# Mutating a nanobody against a HicA family toxin

Target, an addiction module toxin of the HicA family (possibly a single domain of it): MPVSGKEFCRVLSQNGWYLARVSGSHHIYKHEDLNKIATIPIHGSRDLRYGTYKKLLKDTGLTEDDF

Starting nanobody, numbered sequentially along the chain: QVQLVESGGGSVQAGGSLRLSCAASGNTSSLIAMGWFRQGPGKEREGVASIVKELDIPYYTDSVKGRFTISQDNAKNTIYLQMNSLKPEDTAMYFCAGRRNGDTPPLRPEGYAYWGRGTQVTVSS

Predicted starting complex, target first:
């Protein structure tokens, strides 16, 4: 089930990711220990589109159980 | 430029509480986060807590989780640190800091561009 970009960022912050920079509506997260970057679109409280949500899960290694 | 002014420090017995405030002025829209750092006698400055301004997302160092709460009032350009269950090892000069965009983890002092002068917190046993 997709969540909002804000909620995705909150869960990222609990899993070793931190906000590195903001570019427009995009928040760029980096992982403390892994050389990985994730870009999260922020559109108020709107849920992420399904495709974007699934791609972000794959790219970050988070699962639906983390939400 | 950004100016940061801390207040609320003082002396308290172990188990007590204090609330720190940090008012920001100047070009505060350039900040993506603000945070609290501390430095005890003979120790290096360490991160305590930080908050991402836009999304209100906090980060804490492990030793303060469950005891300290960072919060913000963006209308006043102010962050707070509620410190509960204080211990003698929390004794330190507490500094407010402001961060612009960058690639530094949230509790590393090297990522912060602006600093206040600090407010002393002393916890006696």
């Amino acid at each position: 089930m997709p969540v909002s970009g804000k909620e995705f960022c909150r869960v990222l912050s609990q899993n070793g990711w931190y906000l590195a920079r903001v570019s427009g509506s995009h928040h760029i997260y980096k992982h403390e220990d892994l050389n990985k970057i994730a870009t999260i679109p922020i559109h108020g409280s709107r849920d992420l589109r399904y495709g974007t949500y699934k791609k972000l899960l794959k790219d970050t290694g988070l699962t639906e159980d983390d939400f | 430029q950004v100016q940061l002014v801390e207040s609320g420090g003082g002396s308290v017995q172990a188990g007590g509480s204090l609330r720190l405030s940090c008012a920001a002025s100047g070009n505060t829209s350039s900040l993506i986060a603000m945070g609290w750092f501390r430095q005890g006698p003979g120790k290096e400055r360490e991160g305590v807590a930080s908050i991402v301004k836009e999304l209100d997302i906090p980060y804490y160092t492990d030793s303060v989780k469950g005891r300290f709460t960072i919060s913000q009032d963006n209308a006043k350009n102010t962050i707070y640190l509620q410190m509960n269950s204080l211990k003698p090892e929390d004794t330190a000069m507490y500094f407010c800091a402001g961060r612009r965009n960058g690639d530094t983890p949230p509790l590393r002092p090297e990522g912060y561009a602006y600093w206040g002068r600090g407010t002393q917190v002393t916890v006696s046993s």

All structures here were modeled, so every effect on binding is a prediction, not a measurement.

## 1. Ile57Met/Pro105Phe

The starting nanobody served as the first template, the best design so far. Its Ile57, in CDR2, rested against Cys9 in a target helix, while Pro105, in CDR3, lay against Tyr18 in a target strand. Replacing both was predicted to be severely damaging, and the mutant could not be placed reliably on the target. Either the more flexible methionine or the bulkier phenylalanine could have been responsible.

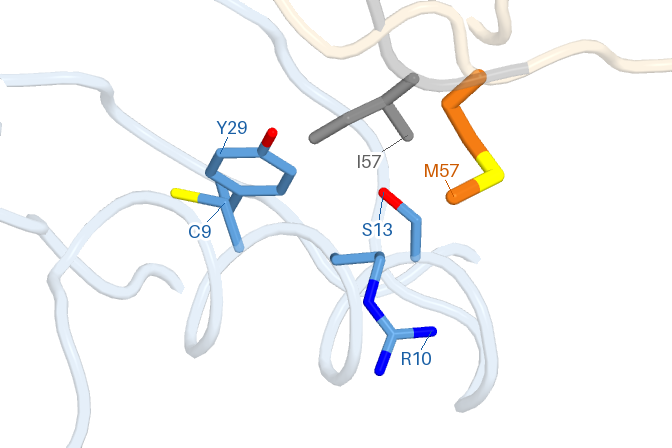
Ile57Met near target Cys9, Arg10, Ser13 and Tyr29, with the old side chain gray, the new one orange and target residues blue. The close-ups each come from a single predicted structure, whose polar contacts are dashed; a bond that most other predictions lack is treated as absent in the text.

## 2. Ile32Val/Val52Lys

Nanobody Ile32 in CDR1 and Val52 in CDR2 both leaned on target Leu19. This pair of mutations was also predicted to be highly damaging, leaving no dependable model of the complex. Shortening one hydrophobic side chain and putting a charge on the other may have spoiled the nonpolar cover over Leu19, though their effects were not separated.

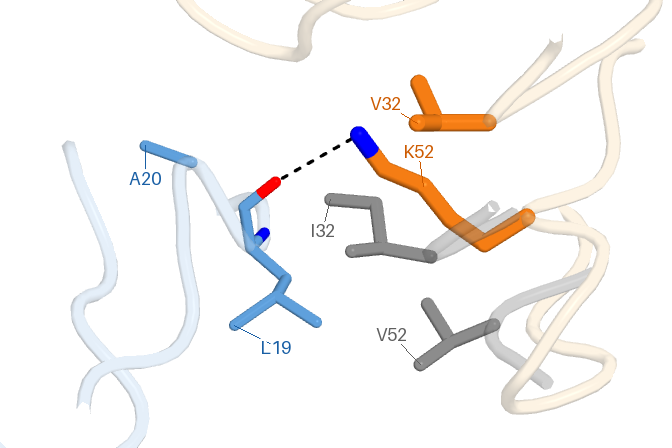
Ile32Val and Val52Lys beside target Leu19 and Ala20.

## 3. Thr104Ser

Thr104 in CDR3 only grazed target Tyr18. Trimming it to serine was predicted to be advantageous, and this mutant became the template. Ser104 formed a backbone-to-backbone hydrogen bond with target Ala20, although nanobody Asn101 lost contact with target Arg21. Removing threonine's branching methyl group probably helped the loop settle against the target strand.

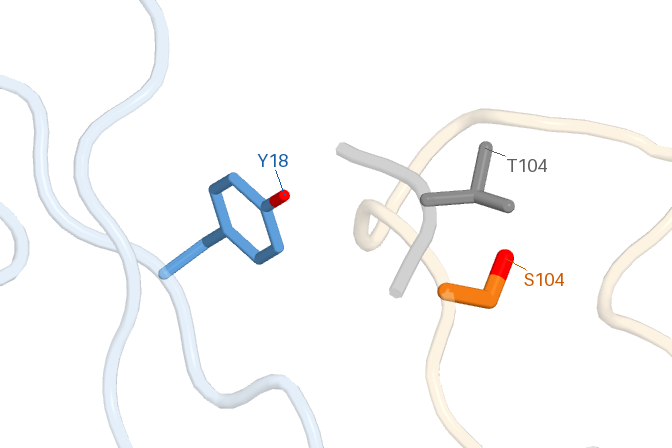
Thr104Ser next to target Tyr18.

## 4. Gly102Ser

In the new template, CDR3 Gly102 made only glancing contact with target Ala20 and Arg21. Serine here was predicted to be advantageous and was carried forward alongside Ser104.

The backbone of Ser102 hydrogen-bonded to that of Ala20. Nanobody Ile32 gained contact with target Leu19 and Val22, and Asn101 shifted from target Val22 back to Arg21. Nanobody Tyr59 and Arg99 gave up hydrogen bonds to the backbones of target Leu19 and Ala20, respectively. Being less flexible than glycine, serine may have steadied the loop in a shape suited to pairing with the strand.

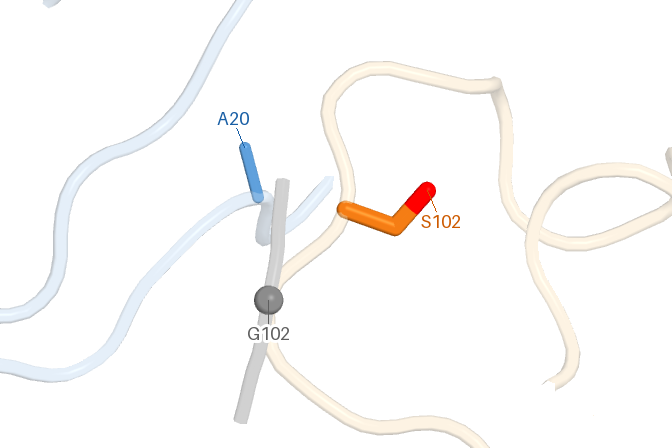
Gly102Ser next to target Ala20.

## 5. Lys53Thr/Pro106Arg

Lys53 in CDR2 had no lasting contact with the target, whereas Pro106 in CDR3 sat against target Tyr18. Together, the mutations were predicted to be advantageous, and both entered the template.

Thr53 likewise made no stable contact. Arg106 kept the Tyr18 contact and added hydrogen bonds to the backbones of target Ser13 and Trp17, while nanobody Tyr59 lost its interactions with all these residues. Arginine can lay its long chain along a ring while donating hydrogen bonds to backbone carbonyls. That made it the likelier contributor, but this mutant did not isolate it.

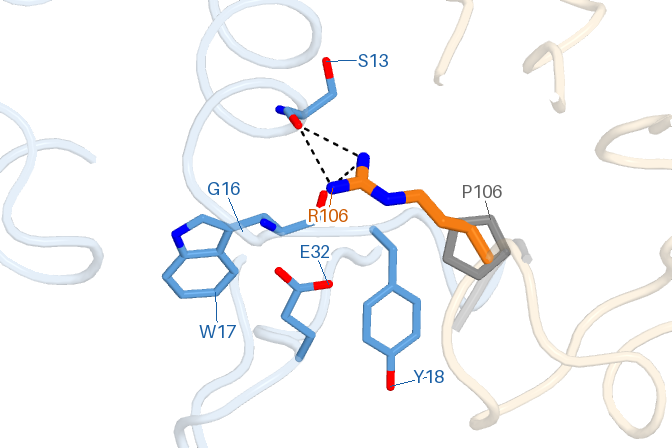
Pro106Arg among target Ser13, Gly16, Trp17, Tyr18 and Glu32.

## 6. Pro105Gln

Pro105 still lay against the ring of target Tyr18. Glutamine in its place was predicted to be strongly damaging, and no trustworthy bound arrangement emerged. Proline both restricts the backbone and offers a compact nonpolar surface, and a flexible, polar residue probably supplied neither.

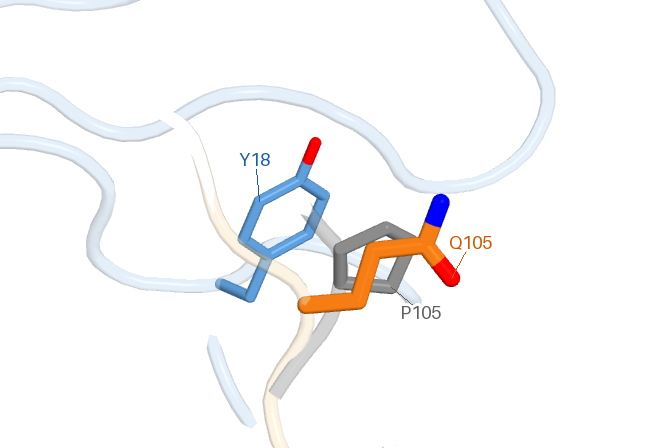
Pro105Gln near target Tyr18, overlaid on the template's pose.

## 7. Asn101Thr

Asn101 in CDR3 rested on target Arg21 and hydrogen-bonded to the backbone of target Val22. The change to threonine was predicted to be very damaging. The mutant's position on the target was uncertain, but a shorter, branched side chain plausibly could not reproduce the reach and bonding geometry of the amide.

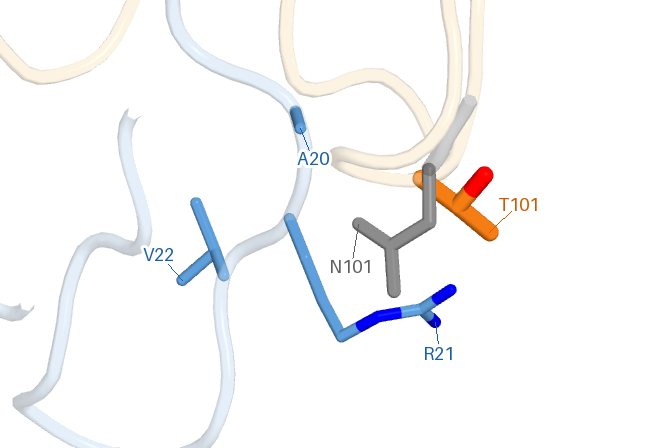
Asn101Thr near target Ala20, Arg21 and Val22, overlaid on the template's pose.

## 8. Asn101Gln/Arg106Trp

This mutant changed Asn101, with its contacts to target Arg21 and Val22, and Arg106, which touched target Tyr18 and bonded to the Ser13 and Trp17 backbones. The combination was predicted to be severely damaging and yielded no reliable complex. Glutamine may have carried the amide too far out, or tryptophan may have failed to replace arginine's hydrogen bonds.

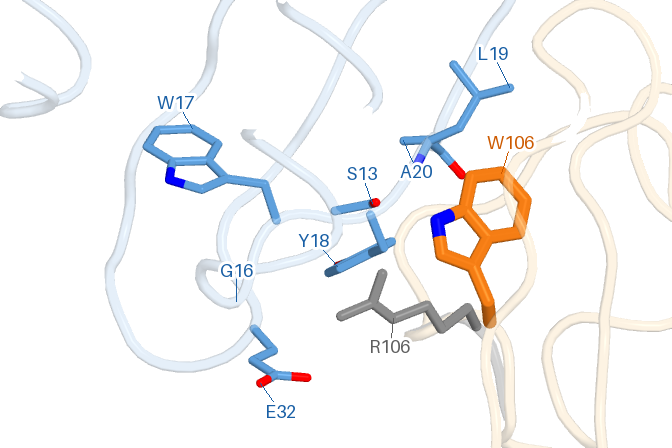
Arg106Trp near target Ser13, Trp17 and Tyr18, overlaid on the template's pose.

## 9. Ser102Tyr

Nanobody Ser102 paired with target Ala20 through the backbone. A tyrosine there was predicted to be highly damaging, with no convincing placement on the target. Although the bond did not involve the side chain, a large ring probably left the two backbones too little room to meet.

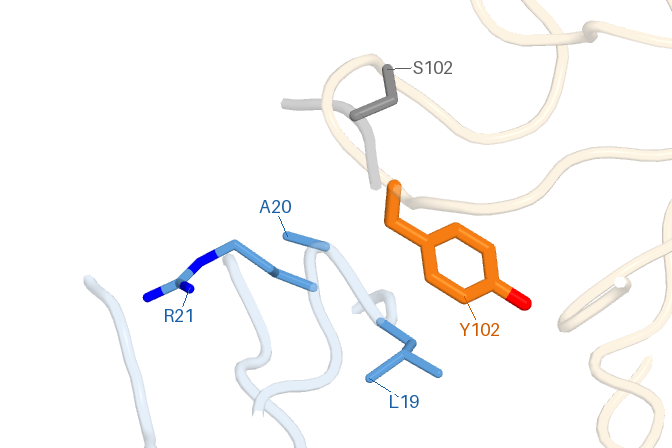
Ser102Tyr beside target Leu19, Ala20 and Arg21.

## 10. Ser102Gly/Arg106Pro

Two CDR3 positions returned to their starting residues, replacing the serine bonded to target Ala20 and the arginine engaged with target Ser13, Trp17 and Tyr18. This double reversion was predicted to be strongly damaging.

Gly102 merely brushed Ala20 and Arg21, and Pro106 retained only the Tyr18 contact. Nanobody Tyr59 returned to target Ser13 and Tyr18, and Arg99 bonded to the Ala20 backbone again. However, nanobody Ile32 lost target Leu19 and Val22, and Glu54 no longer rested on target His27. The recovered contacts apparently could not make up for the looser fit.

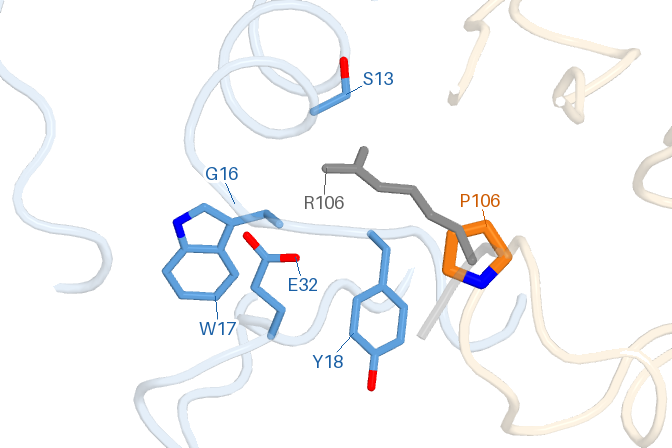
Arg106Pro among target Ser13, Gly16, Trp17, Tyr18 and Glu32.

## 11. Ile57Tyr

In the template, CDR2 Ile57 nestled against Cys9 and Arg10 of the target helix. Enlarging it to tyrosine was predicted to be very damaging. Yet Tyr57 kept those contacts, reached target Lys6 and hydrogen-bonded to its backbone. Meanwhile, nanobody Leu55 lost contact with target Ile42. The ring may have pushed this neighbor out of place, though the contacts did not fully explain so large a penalty.

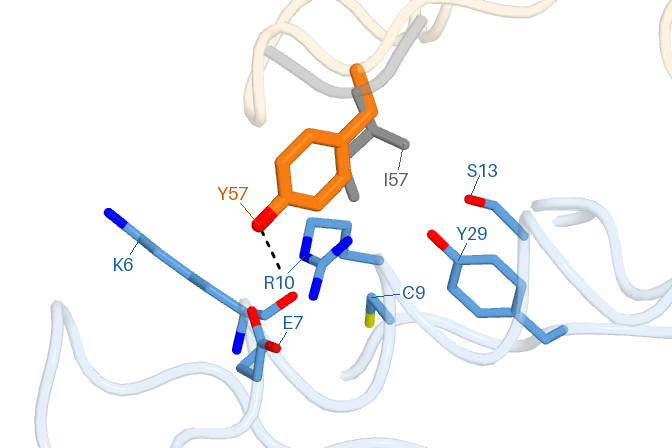
Ile57Tyr near target Lys6, Cys9, Arg10 and Ser13.

## 12. Ser102Leu/Pro105Leu

Leucines replaced both Ser102, the backbone partner of target Ala20, and Pro105, the neighbor of target Tyr18. The result was predicted to be severely damaging, and the binding mode was left unresolved. Crowding at 102 and loss of rigidity at 105 were both plausible causes, consistent with the earlier single mutants.

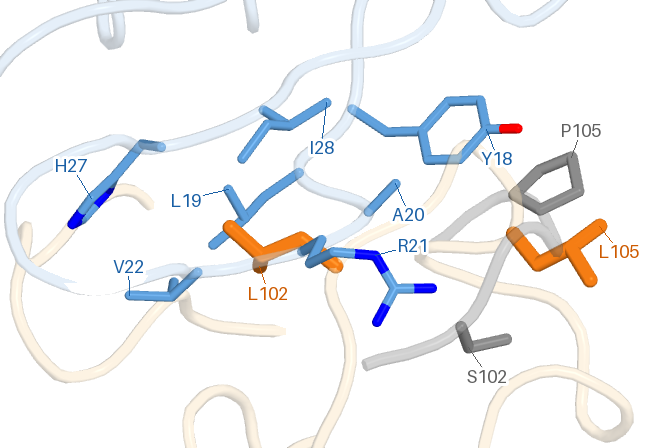
Ser102Leu and Pro105Leu along target Tyr18 to Val22, overlaid on the template's pose.

## 13. Pro105Val

Valine offered a nonpolar side chain of similar size to Pro105, which lay against target Tyr18. It was predicted to be highly damaging, again without a credible complex. Since both glutamine and valine fared badly, proline's ring shape and hold on the backbone probably mattered more than hydrophobicity alone.

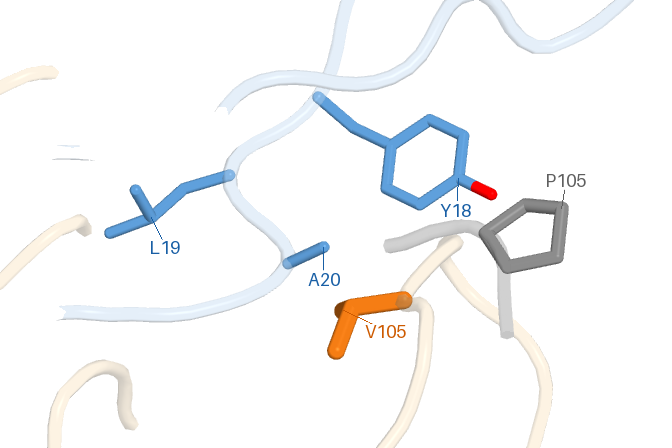
Pro105Val near target Tyr18, Leu19 and Ala20, overlaid on the template's pose.

## 14. Arg99Tyr

Arg99 in CDR3 hydrogen-bonded to the backbone of target Leu19. Swapping it for tyrosine was predicted to be strongly damaging. Tyr99 nevertheless bonded to the backbones of both Leu19 and Ala20, so the contacts did not account for the result. Arginine's charge or flexibility may have suited this strand edge better.

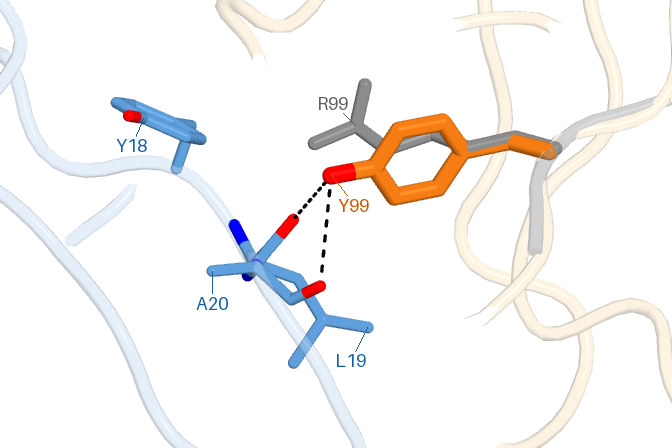
Arg99Tyr beside target Tyr18, Leu19 and Ala20.

## 15. Ser102Gly

This time Ser102, bonded to the target Ala20 backbone, reverted to glycine alone. The mutation was predicted to be damaging, though less so than the double reversion.

Gly102 only skimmed Ala20 and Arg21, while nanobody Arg99 and Ser104 picked up bonds to the Ala20 backbone. Nanobody Asn101 slid from target Arg21 to Val22, Ile32 lost target Leu19, and Glu54 stopped resting on target His27. This fitted the idea that serine steadied the interface. The larger penalty in mutant 10 also suggested that Arg106 contributed in its own right.

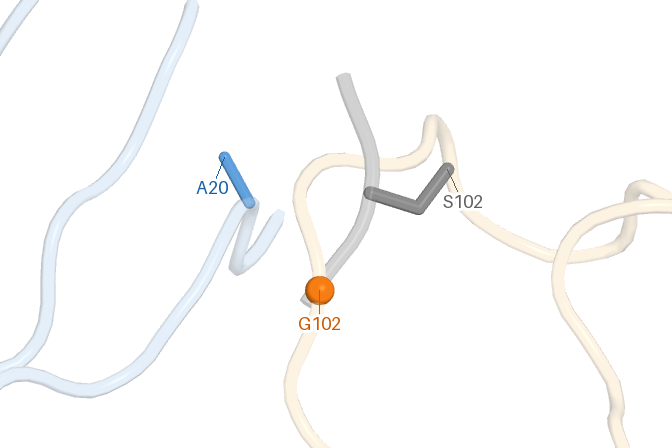
Ser102Gly next to target Ala20.

## 16. Val52Ala/Ser102Trp

Val52 in CDR2 pressed against target Leu19, and Ser102 in CDR3 paired with target Ala20. Shrinking the first while enlarging the second was predicted to be very damaging.

Both new residues hardly reached those partners. Nanobody Arg99 gained a bond to the Ala20 backbone, but Asp103 and Pro105 lost their interactions with target Tyr18, and Arg106 lost its bond to target Ser13. Tryptophan may have pried CDR3 away while alanine left a gap, but neither was tested alone.

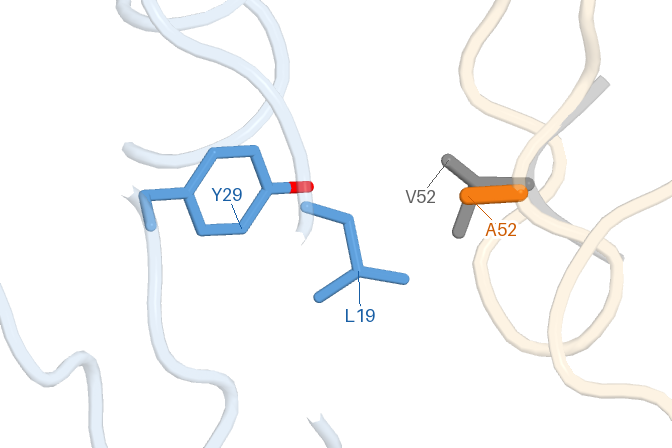
Val52Ala near target Leu19 and Tyr29.

## What the target wants from a binder

The best design was mutant 5, carrying Lys53Thr/Gly102Ser/Thr104Ser/Pro106Arg. It was predicted to be highly advantageous relative to the start, with a confidently modeled interface.

Final sequence: QVQLVESGGGSVQAGGSLRLSCAASGNTSSLIAMGWFRQGPGKEREGVASIVTELDIPYYTDSVKGRFTISQDNAKNTIYLQMNSLKPEDTAMYFCAGRRNSDSPRLRPEGYAYWGRGTQVTVSS

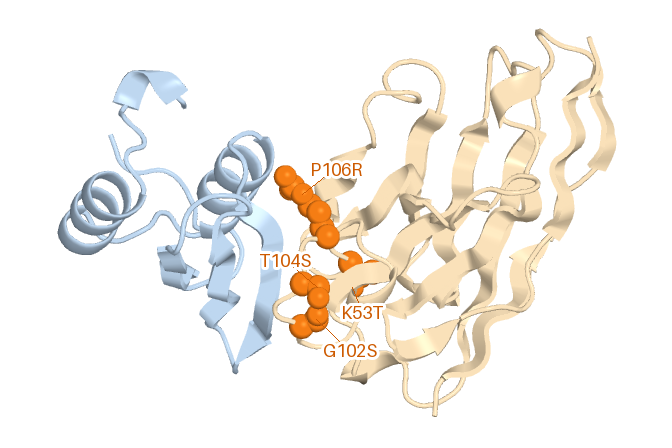
The final complex, with the target pale blue, the nanobody pale orange and side chains that differ from the start as orange spheres.

The predictions favored a CDR3 fitted closely to the target strand from Trp17 to Val22, largely through hydrogen bonds to its backbone. On the nanobody, that meant Arg99 at target Leu19, the short amide of Asn101 at Val22, and a small serine at 102 pairing with Ala20. They also favored serine over threonine at 104, rigid Pro105 against target Tyr18, and a long hydrogen-bond donor, Arg106, reaching target Ser13 and Trp17.

The modeled interface also used aliphatic nanobody side chains: Ile32 and Val52 over target Leu19, and Leu55 and Ile57 against the helix around target Cys9. Nanobody Glu54 bonded to target His27, and Asp103 formed a salt bridge with target Lys30, but these acids, like Leu55, were never mutated.

The predictions argued against replacing Pro105 or Asn101, placing glycine or a bulky residue at 102, introducing tyrosine at 57 or 99, and disturbing the hydrophobic pair over target Leu19. An extra hydrogen bond alone was no guarantee of better predicted binding.